Mutating a two-helix minibinder against a bacterial sigma factor

The target is an RNA polymerase sigma factor from Flavobacteriaceae, possibly just one domain of it. Sigma factors help RNA polymerase find the promoters where transcription begins.

Target sequence: MLQKKLKDGDSKALEEIYNLYFSKVYAVAIKFVKNESVALDLVQDSFLKIWKNRSSINLELPLDQQLYVITKNVVFDHFRKKVNEEKLLREYKLHQEQARNPTTSSENDQLKKLNGLLEQLPKRQQEIFKLIKFQGYTYNEVASKLGISKHTVSSHFSTAMKFLKKNSRLFSFFFPIL

The binder is a 69-residue minibinder whose contacts come from two helices, here called helix 1 and helix 2.

Starting binder sequence: MSLREVVERTREALLEIMDDAFRRAWRSADDDDDDDDDDDAEDLSDLFRTVFVLFEKAKSVLEALDRAR

Predicted complex (target, then binder):
Amino acid sequence: MLQKKLKDGDSKALEEIYNLYFSKVYAVAIKFVKNESVALDLVQDSFLKIWKNRSSINLELPLDQQLYVITKNVVFDHFRKKVNEEKLLREYKLHQEQARNPTTSSENDQLKKLNGLLEQLPKRQQEIFKLIKFQGYTYNEVASKLGISKHTVSSHFSTAMKFLKKNSRLFSFFFPIL
Amino acid sequence: MSLREVVERTREALLEIMDDAFRRAWRSADDDDDDDDDDDAEDLSDLFRTVFVLFEKAKSVLEALDRAR
Repeated sequence: MLQKKLKDGDSKALEEIYNLYFSKVYAVAIKFVKNESVALDLVQDSFLKIWKNRSSINLELPLDQQLYVITKNVVFDHFRKKVNEEKLLREYKLHQEQARNPTTSSENDQLKKLNGLLEQLPKRQQEIFKLIKFQGYTYNEVASKLGISKHTVSSHFSTAMKFLKKNSRLFSFFFPIL
Repeated sequence: MSLREVVERTREALLEIMDDAFRRAWRSADDDDDDDDDDDAEDLSDLFRTVFVLFEKAKSVLEALDRAR
């Protein structure tokens, strides 16, 4: 009933949906941002998006589920935009530093740092890490390939991962799969 | 598996981590369970900022690999 009225362009239906779901959408948004003003903006964006996309409402699905998708997209877009703004600002500062002092980090420097950290590992741990993370072998396959027990493979890999996480906080999410 | 494939799977795993975190936040908003909210708000903001930085780094690695070919 309420979703049908919203799909048909009844703005009173939007007001009712807002009153029903404001507290929930706000409670979710504030968990991801620590600013009430920004959280309220995300809430407003969420309800504007459901209104704007009202013709696409699926009457077969719960409204809660559709608000979930919209709110998630609004929150994710906020962080995507924020990271992009920080990247653009950092690139601007690097441009100014390059014009004055042309020594800066590049994407090759991140790969070089990874290789440097890997080189600090014992040779067996380097080999096991590369086989698992770069070449996609399972622990059993590595054990067979190197002629060692699965337990030894697991121990070496765990030690390598702990070392890399200790030496690069930003890489912990990047390397759990590698 | 190639380095490209590993990096692509890493991006997918990062998105899954973010999806799971959002789904948990959505469910807990129904329960009004205060025990997790304060710590989760700080951690989720930092987690998402970190994950999107890593997501951009993974993209840069893939682009560097494309240039090397």

Everything below is computed, not measured: the complexes were modelled, and binding was predicted by scoring those models.

In the starting model, helix 1 supplied the broadest contacts. The binder's F22 sat among the target's V28, F32, Y68, T71, K72, V75 and F76, while its W26 covered K24, V28, L67, Y68 and T71 and hydrogen-bonded to D64. Around them, the binder's D19 and D30 formed salt bridges with the target's K72 and K24, and S28 hydrogen-bonded to K31. On helix 2, the binder's F48 and F52 lay against the target's F76 and F79, and S45 hydrogen-bonded to the backbone of F32. Each step below introduced a few mutations into the best design so far, which at first was this one.

The first step tried M18V/F22E/V51M. In this variant, the bond with the target was predicted to be much weaker than in the starting design, which remained the best so far. M18 had touched the target's F76, V51 had touched nothing steadily, and F22 had filled its largely hydrophobic site. No reliable model of the new contacts emerged. A likely reason is that glutamate's charge suits those aromatic neighbors poorly.

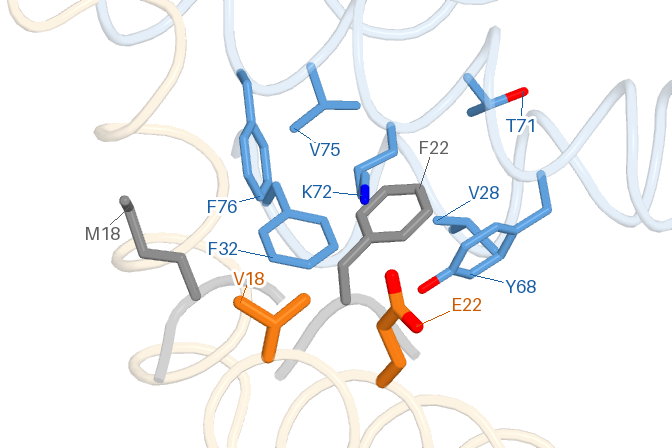
F22E and M18V on the binder, with old side chains in gray, new ones in orange and the target's V28, F32, Y68, T71, K72, V75 and F76 in blue. These views use one predicted model apiece and draw its polar contacts as dashes; the text follows the consensus of the predictions, so the two can differ.

Next came R49T/F55L/E63I. Once these were introduced, the binder became a tighter one by prediction, and this variant was the new best design so far. On helix 2, R49 had paired with the target's E86 but also lay near the positively charged K82; T49 only grazed F79, K82 and V83. Positions 55 and 63 made no steady contact before or after. The pose shifted, and L3 lost the target's F134. Relief from the like charge at K82 may have helped, but the contacts do not settle it.

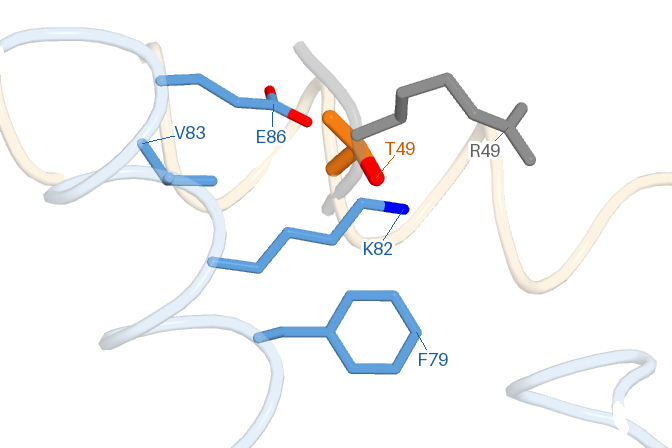
R49T on the binder, near the target's F79, K82, V83 and E86.

The following step combined F22L/A25M/W26Y. Introduced into the binder, they gave a predicted affinity that was severely compromised, so the best design so far was kept. A25 had rested on the target's F32, between the broad contacts of F22 and W26. The variant's own contacts could not be modelled with confidence. Leucine and tyrosine are smaller than the phenylalanine and tryptophan they replaced, so they probably filled this site less well, though A25M may also have contributed.

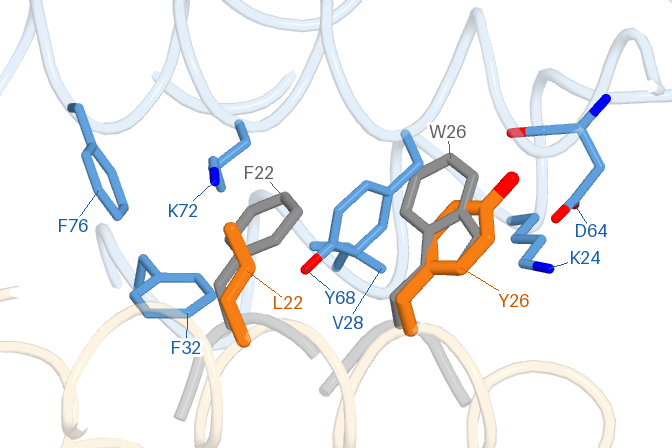
W26Y and F22L on the binder, near the target's K24, V28, F32, D64, Y68, K72 and F76.

Then R23M/W26Q/V53M was tried. With these mutations, the binder was predicted to hold the target far less firmly, and the best design so far stood. R23 had touched the target's Y68 and V53 its V83, while W26 had made its wide contact and the hydrogen bond to D64. Again no dependable pose was obtained. Glutamine has no aromatic surface to replace tryptophan's, which is a plausible cause, but the three changes were not separated.

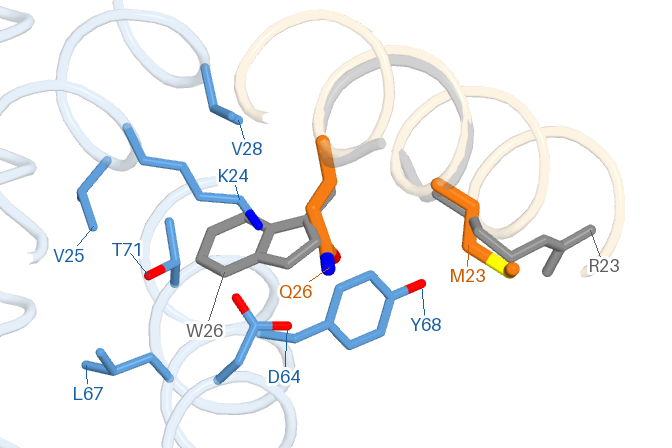
W26Q and R23M on the binder, near the target's K24, V25, V28, D64, L67, Y68 and T71.

A29S/L54F/R67H followed. Set against the best design so far, this variant was predicted to be an equivalent binder of the target, and it was not carried forward. Both L54 and its replacement F54 packed against the target's F174, S29 made only slight contacts near K24, and position 67 touched nothing steadily either way. In a shifted pose, K57 gained F173 and V61 gained F174, while S45 lost K34. Leucine and phenylalanine are both hydrophobic, which may be why the exchange at 54 was tolerated.

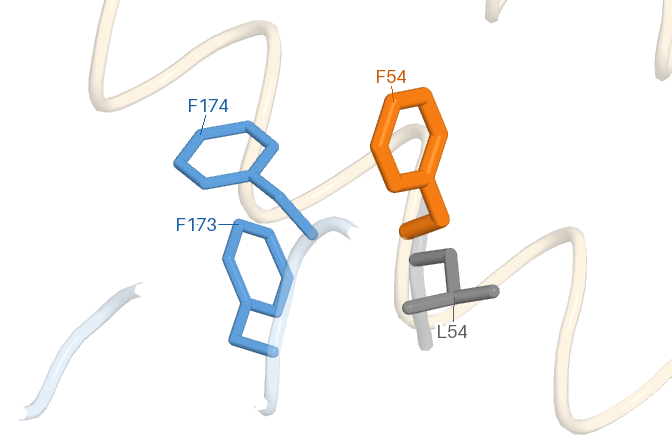
L54F on the binder, near the target's F173 and F174.

The next mutations were L3I/F48N/A68N. In this variant, the bond with the target was predicted to be weaker than in the best design so far, which was retained. F48 had packed against the target's F32, F76 and F79; N48 kept F32 and F79 but lost F76. I3 gave up a faint touch on I177, position 68 remained out of contact, and F52 lost V83 as the pose moved. Polar asparagine probably suits this aromatic patch less well than phenylalanine.

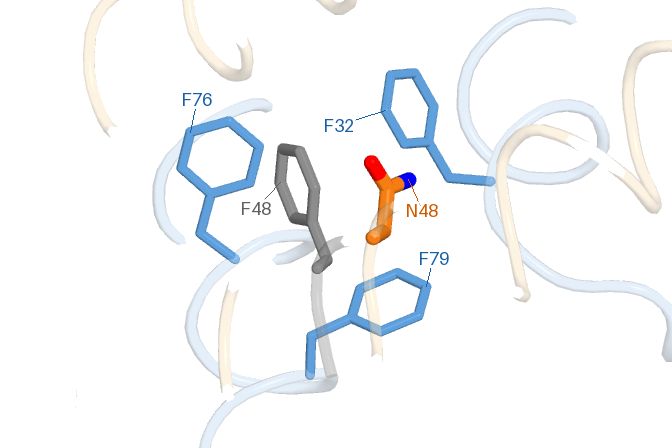
F48N on the binder, near the target's F32, F76 and F79.

L3A/F22L/E42A came next. Once they were introduced, the binder became a weaker one by prediction, leaving the best design so far unchanged. L22 still met the target's F32, Y68, K72 and V75 but lost V28, T71 and F76. A3 lost the slight touch on I177, and A42 grazed K34 much as E42 had. The pose shifted, and the binder's D19 and the backbone of R23 gained hydrogen bonds to Y68. These did not bring the prediction back level, perhaps because the smaller leucine left the site less filled.

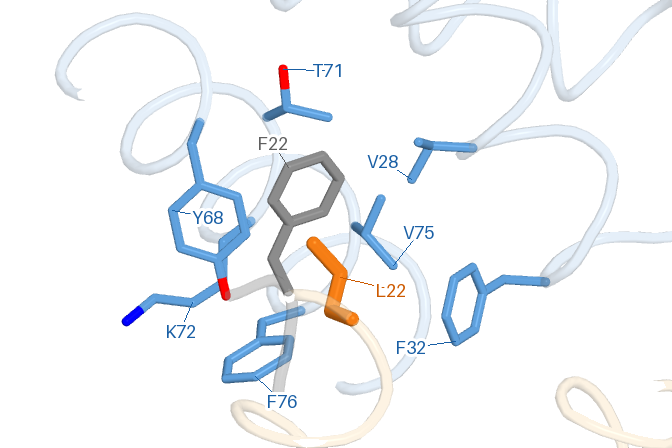
F22L on the binder, near the target's V28, F32, Y68, T71, K72, V75 and F76.

Position 22 changed again in F22E/L54R/E56Q. Introduced into the binder, these gave a predicted affinity that was badly compromised, and the best design so far remained in place. F22 had its usual broad contact, L54 lay on the target's F174, and E56 formed a salt bridge with K87. No trustworthy pose showed what replaced them. Two charged side chains entering hydrophobic contacts offer a reasonable explanation, but neutral Q56 could not keep the salt bridge either.

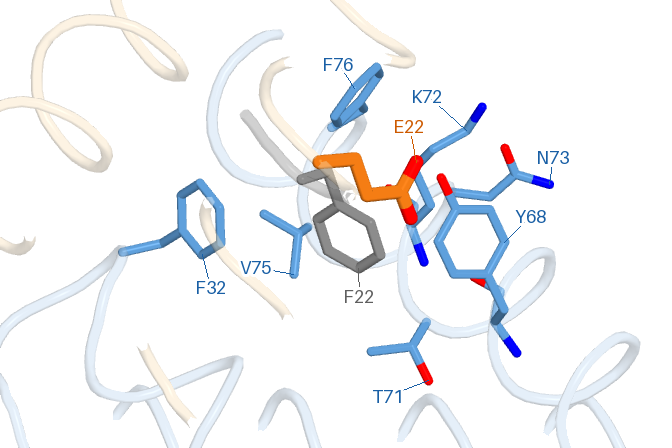
F22E on the binder, near the target's F32, Y68, T71, K72, N73, V75 and F76.

The mutations A21V/T49V/A64I were then introduced. With them, the binder was predicted to hold the target just as firmly, so the best design so far was left as it was. V21 packed on the target's F32, which A21 had only grazed, and V49 packed on F79 where T49 had brushed F79, K82 and V83. Position 64 had no steady contact before or after. These small hydrophobic additions evidently brought no predicted gain, and the contacts do not show why.

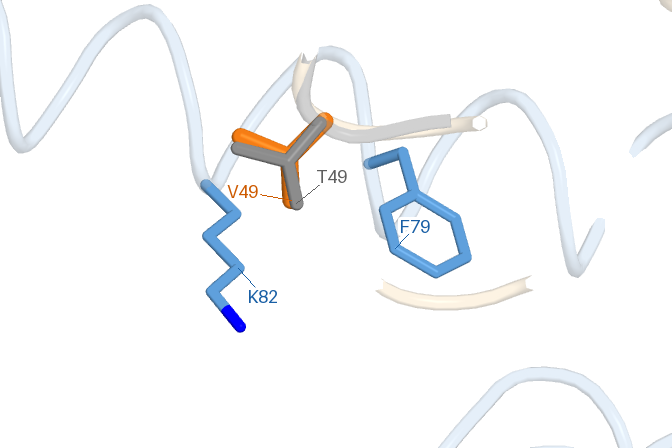
T49V on the binder, near the target's F79 and K82.

F22H/R23Y/R67A was the next combination. Set against the best design so far, this variant was predicted to be a far weaker binder of the target, and it was set aside. F22 had its broad contact, R23 lay on the target's Y68, and R67 was free of steady contact. The model of the variant was too uncertain to read. Histidine is aromatic but more polar than phenylalanine, a possible reason for the loss, though R23Y changed a contact too.

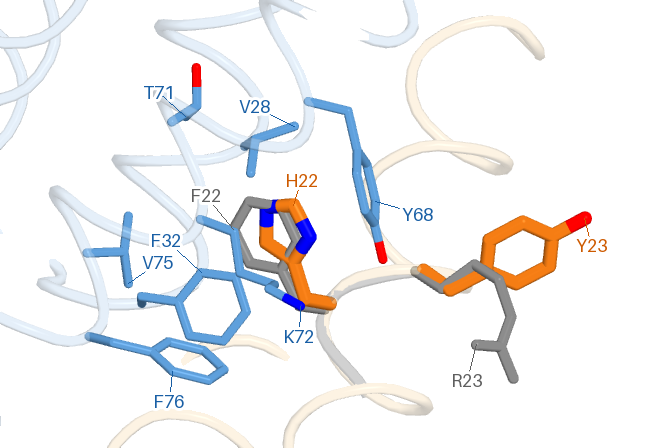
F22H and R23Y on the binder, near the target's V28, F32, Y68, T71, K72, V75 and F76.

After that came L15R/M18A/K59R. In this variant, the bond with the target was predicted to be stronger than in the best design so far, and the variant took over that place. Position 15 made no steady contact before or after, and A18 kept M18's contact with the target's F76. R59 came near K87, which carries the same charge, and F52 lost V83 as the pose shifted. None of this explains the gain.

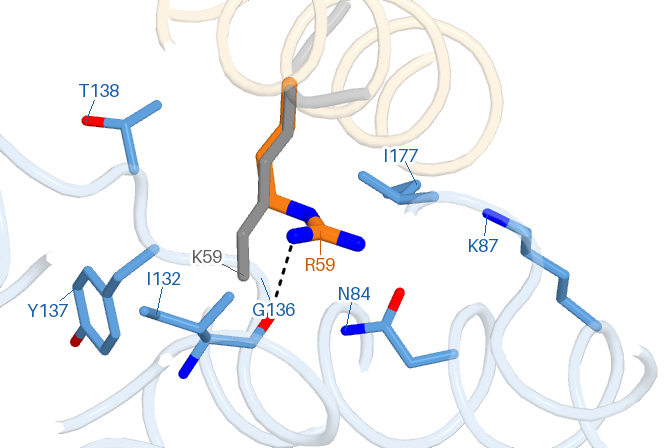
K59R on the binder, near the target's N84, K87, I132, G136, Y137, T138 and I177.

D37T/L62F/R67L was built on that design. Once these were introduced, the binder became a tighter one by prediction, and the variant became the best design so far. On helix 2, two positions that had lacked steady contact now reached the target: F62 packed on Y139 and K150, and L67 on F157, S158 and M161. T37 touched nothing. R59 also gained a hydrogen bond to the backbone of Y137, while R15 packed on F76 and came near K72. The added hydrophobic contact probably helped, without showing which mutation mattered most.

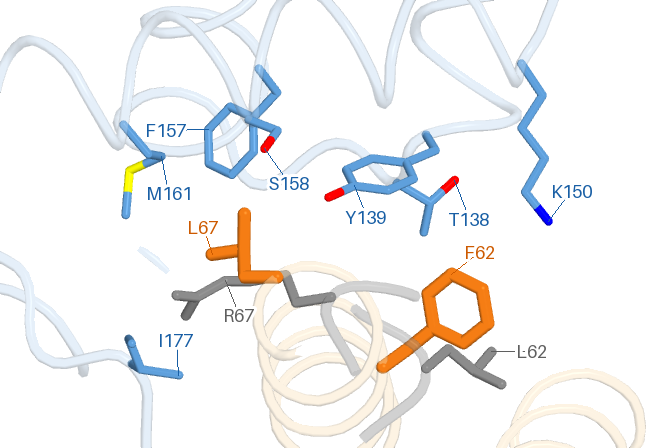
R67L and L62F on the binder, near the target's T138, Y139, K150, F157, S158, M161 and I177.

The next trio was R11E/D39V/V53T. Introduced into the binder, it gave a predicted affinity that was conserved, and the best design so far was not replaced. E11 kept only a slight touch on the target's T138, T53 touched V83 more lightly than V53 had, and position 39 stayed clear. The binder's E8 gained a salt bridge with K150 and R15 one with E141, while D30 packed on K24. R59 lost its bond to the backbone of Y137. The new charge pairs may have offset the lost contacts.

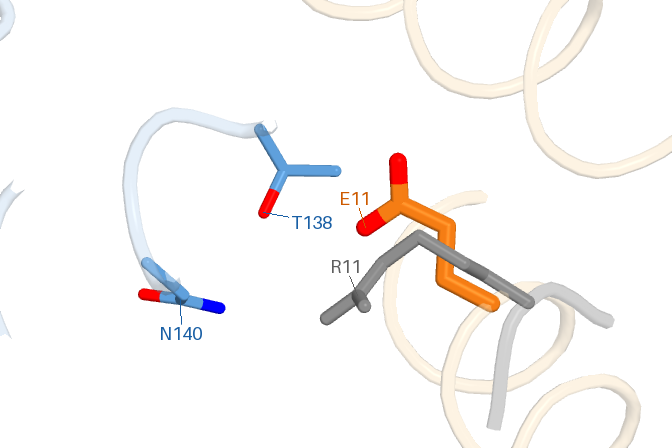
R11E on the binder, near the target's T138 and N140.

D19N/E56A/R59K came next. With these mutations, the binder was predicted to hold the target less firmly, and the best design so far was kept. N19 replaced a salt bridge to the target's K72 with a hydrogen bond, and A56 lost both the salt bridge to K87 and most of its contact with V83. K59 lost R59's hydrogen bonds to the backbone of I132, G136 and Y137. Losing two salt bridges is a likely cause, but the step does not isolate it from the change at 59.

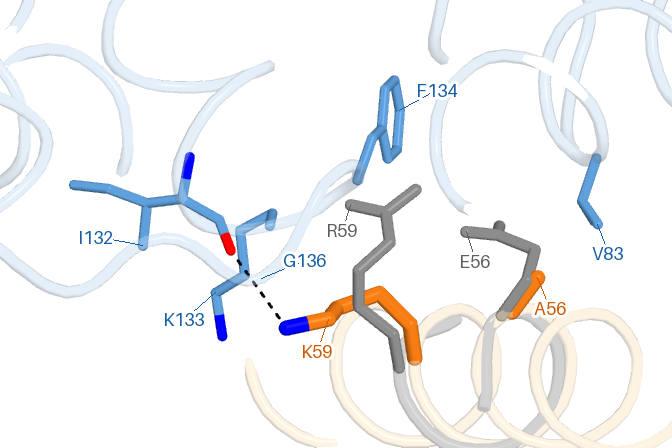
R59K and E56A on the binder, near the target's V83, I132, K133, F134 and G136.

Then A25W/D30Q/F48H was introduced. Set against the best design so far, this variant was predicted to be a much weaker binder of the target, and it went no further. A25 had rested on the target's F32, D30 had formed a salt bridge with K24 despite lying near the like-charged D64, and F48 had packed on F32, V75, F76 and F79. The new contacts could not be modelled reliably. Neutral glutamine cannot keep the salt bridge, but the other two changes may matter as much.

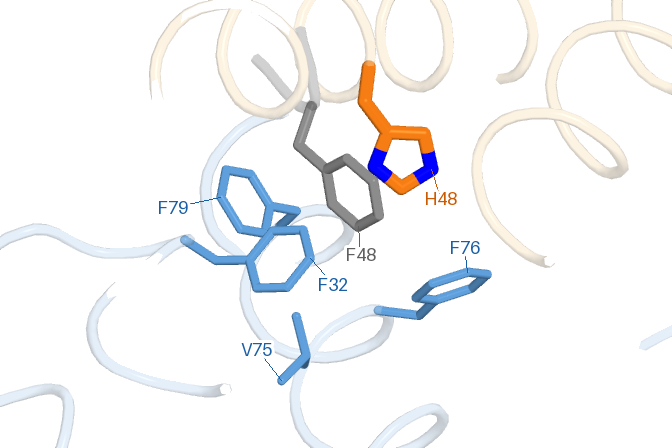
F48H on the binder, near the target's F32, V75, F76 and F79.

The mutations A41M/V61I/D66R followed. In this variant, the bond with the target was predicted to be much weaker than in the best design so far, which stayed unchanged. D66 had hydrogen-bonded to the target's Y139 and S154; R66 made no steady contact. Positions 41 and 61 had none before or after. The pose also shifted, costing I63 its contact with Y139 and L67 its contact with F157. The charge reversal at 66 is the likeliest cause, though not a proven one.

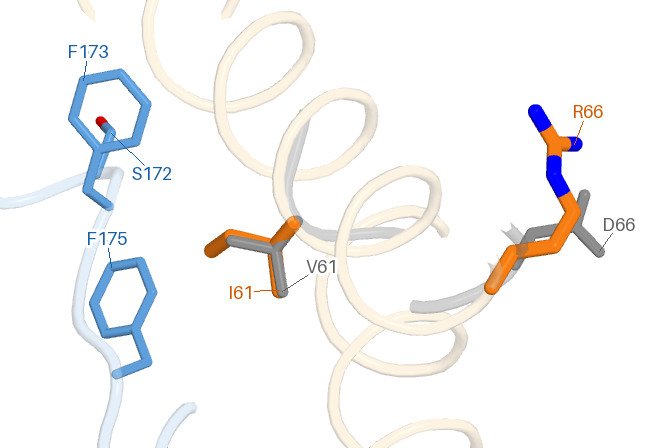
D66R and V61I on the binder, near the target's S172, F173 and F175.

Next came S28A/F48M/E56A. Once these were introduced, the binder became a weaker one by prediction, and the best design so far held its place. A28 lost the hydrogen bond to the target's K31, M48 kept F32, F76 and F79 but lost V75, and A56 lost the salt bridge to K87. D66 gained contact with M161, while R15 left F76 and K72 and came near R80. Alanine cannot replace the polar bonds made by S28 and E56, a probable part of the loss.

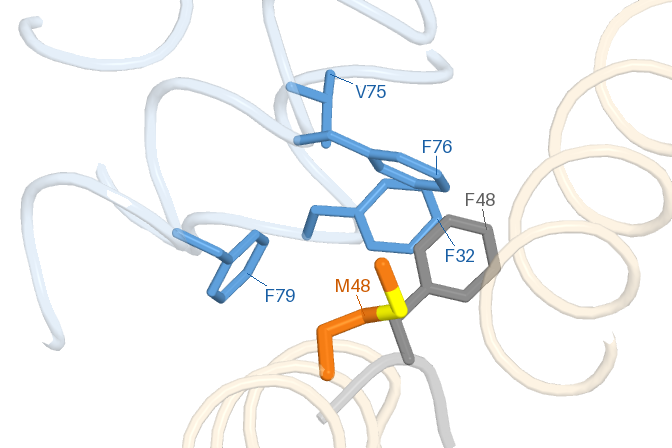
F48M on the binder, near the target's F32, V75, F76 and F79.

S45Y/F52N/A64V was also tried. Introduced into the binder, these gave a predicted affinity that was severely compromised, so the best design so far was again retained. Y45 touched the target's F32, V33, K34 and F79 and hydrogen-bonded to K82, but the bond from S45 to the backbone of F32 was gone. N52 kept F79 and lost F76 and R80. V64 moved from slight contacts with I177 and L178 to Q110. Polar asparagine probably suited the aromatic surface poorly, although the larger Y45 may also have disturbed the fit.

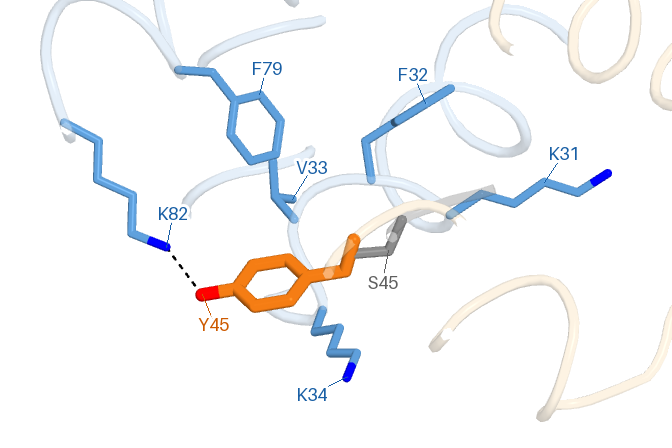
S45Y on the binder, near the target's K31, F32, V33, K34, F79 and K82.

The overall best was therefore the design with R49T/F55L/E63I, L15R/M18A/K59R and D37T/L62F/R67L together. It was predicted to bind much more strongly than the starting design, and its interface was modelled with confidence.

Final binder sequence: MSLREVVERTREALREIADDAFRRAWRSADDDDDDDTDDDAEDLSDLFTTVFVLLEKARSVFIALDLAR

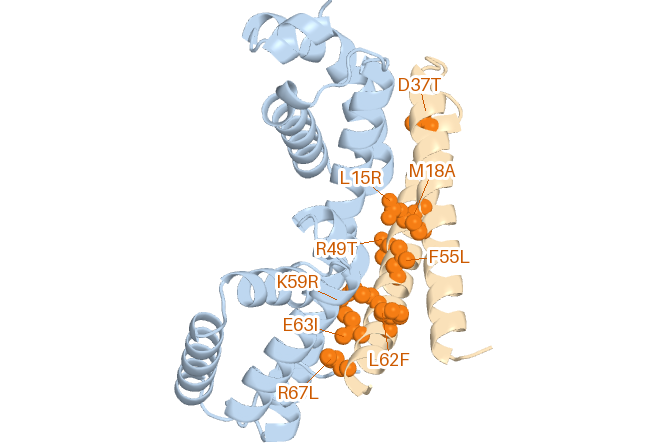
The whole final complex, with the target in pale blue, the binder in pale orange and the side chains that differ from the start as orange spheres.

What does this target want from a binder? The predictions favor a large aromatic core on helix 1. Phenylalanine at 22 filled the site around the target's F32, Y68, K72 and F76, and every variant with leucine, histidine or glutamate there scored lower. Tryptophan at 26 covers the neighboring surface and bonds to D64; variants with tyrosine or glutamine did much worse. All of these came with other mutations, so the pattern is suggestive rather than isolated.

On helix 2, the predictions favor phenylalanine at 48 and 52, facing the target's F76 and F79. Asparagine, histidine and methionine at 48, and asparagine at 52, all appeared in weaker variants. Further along, F62 and L67 extend the hydrophobic contact to Y139, F157 and M161, and D66 adds hydrogen bonds to Y139 and S154.

Around this core, the target offers lysines that suit acidic partners: K72 for D19, K24 for D30 and K87 for E56. Variants that neutralized these acids were predicted to be weaker, though never through one change alone. Small polar side chains also have a place, with S28 bonding to K31 and S45 to the backbone of F32.

Some positions look more forgiving. Threonine and valine at 49 scored alike, as did leucine and phenylalanine at 54. What the predictions advise against is putting charged or polar groups into the aromatic core, shrinking its large side chains, or giving up the acidic partners of the target's lysines.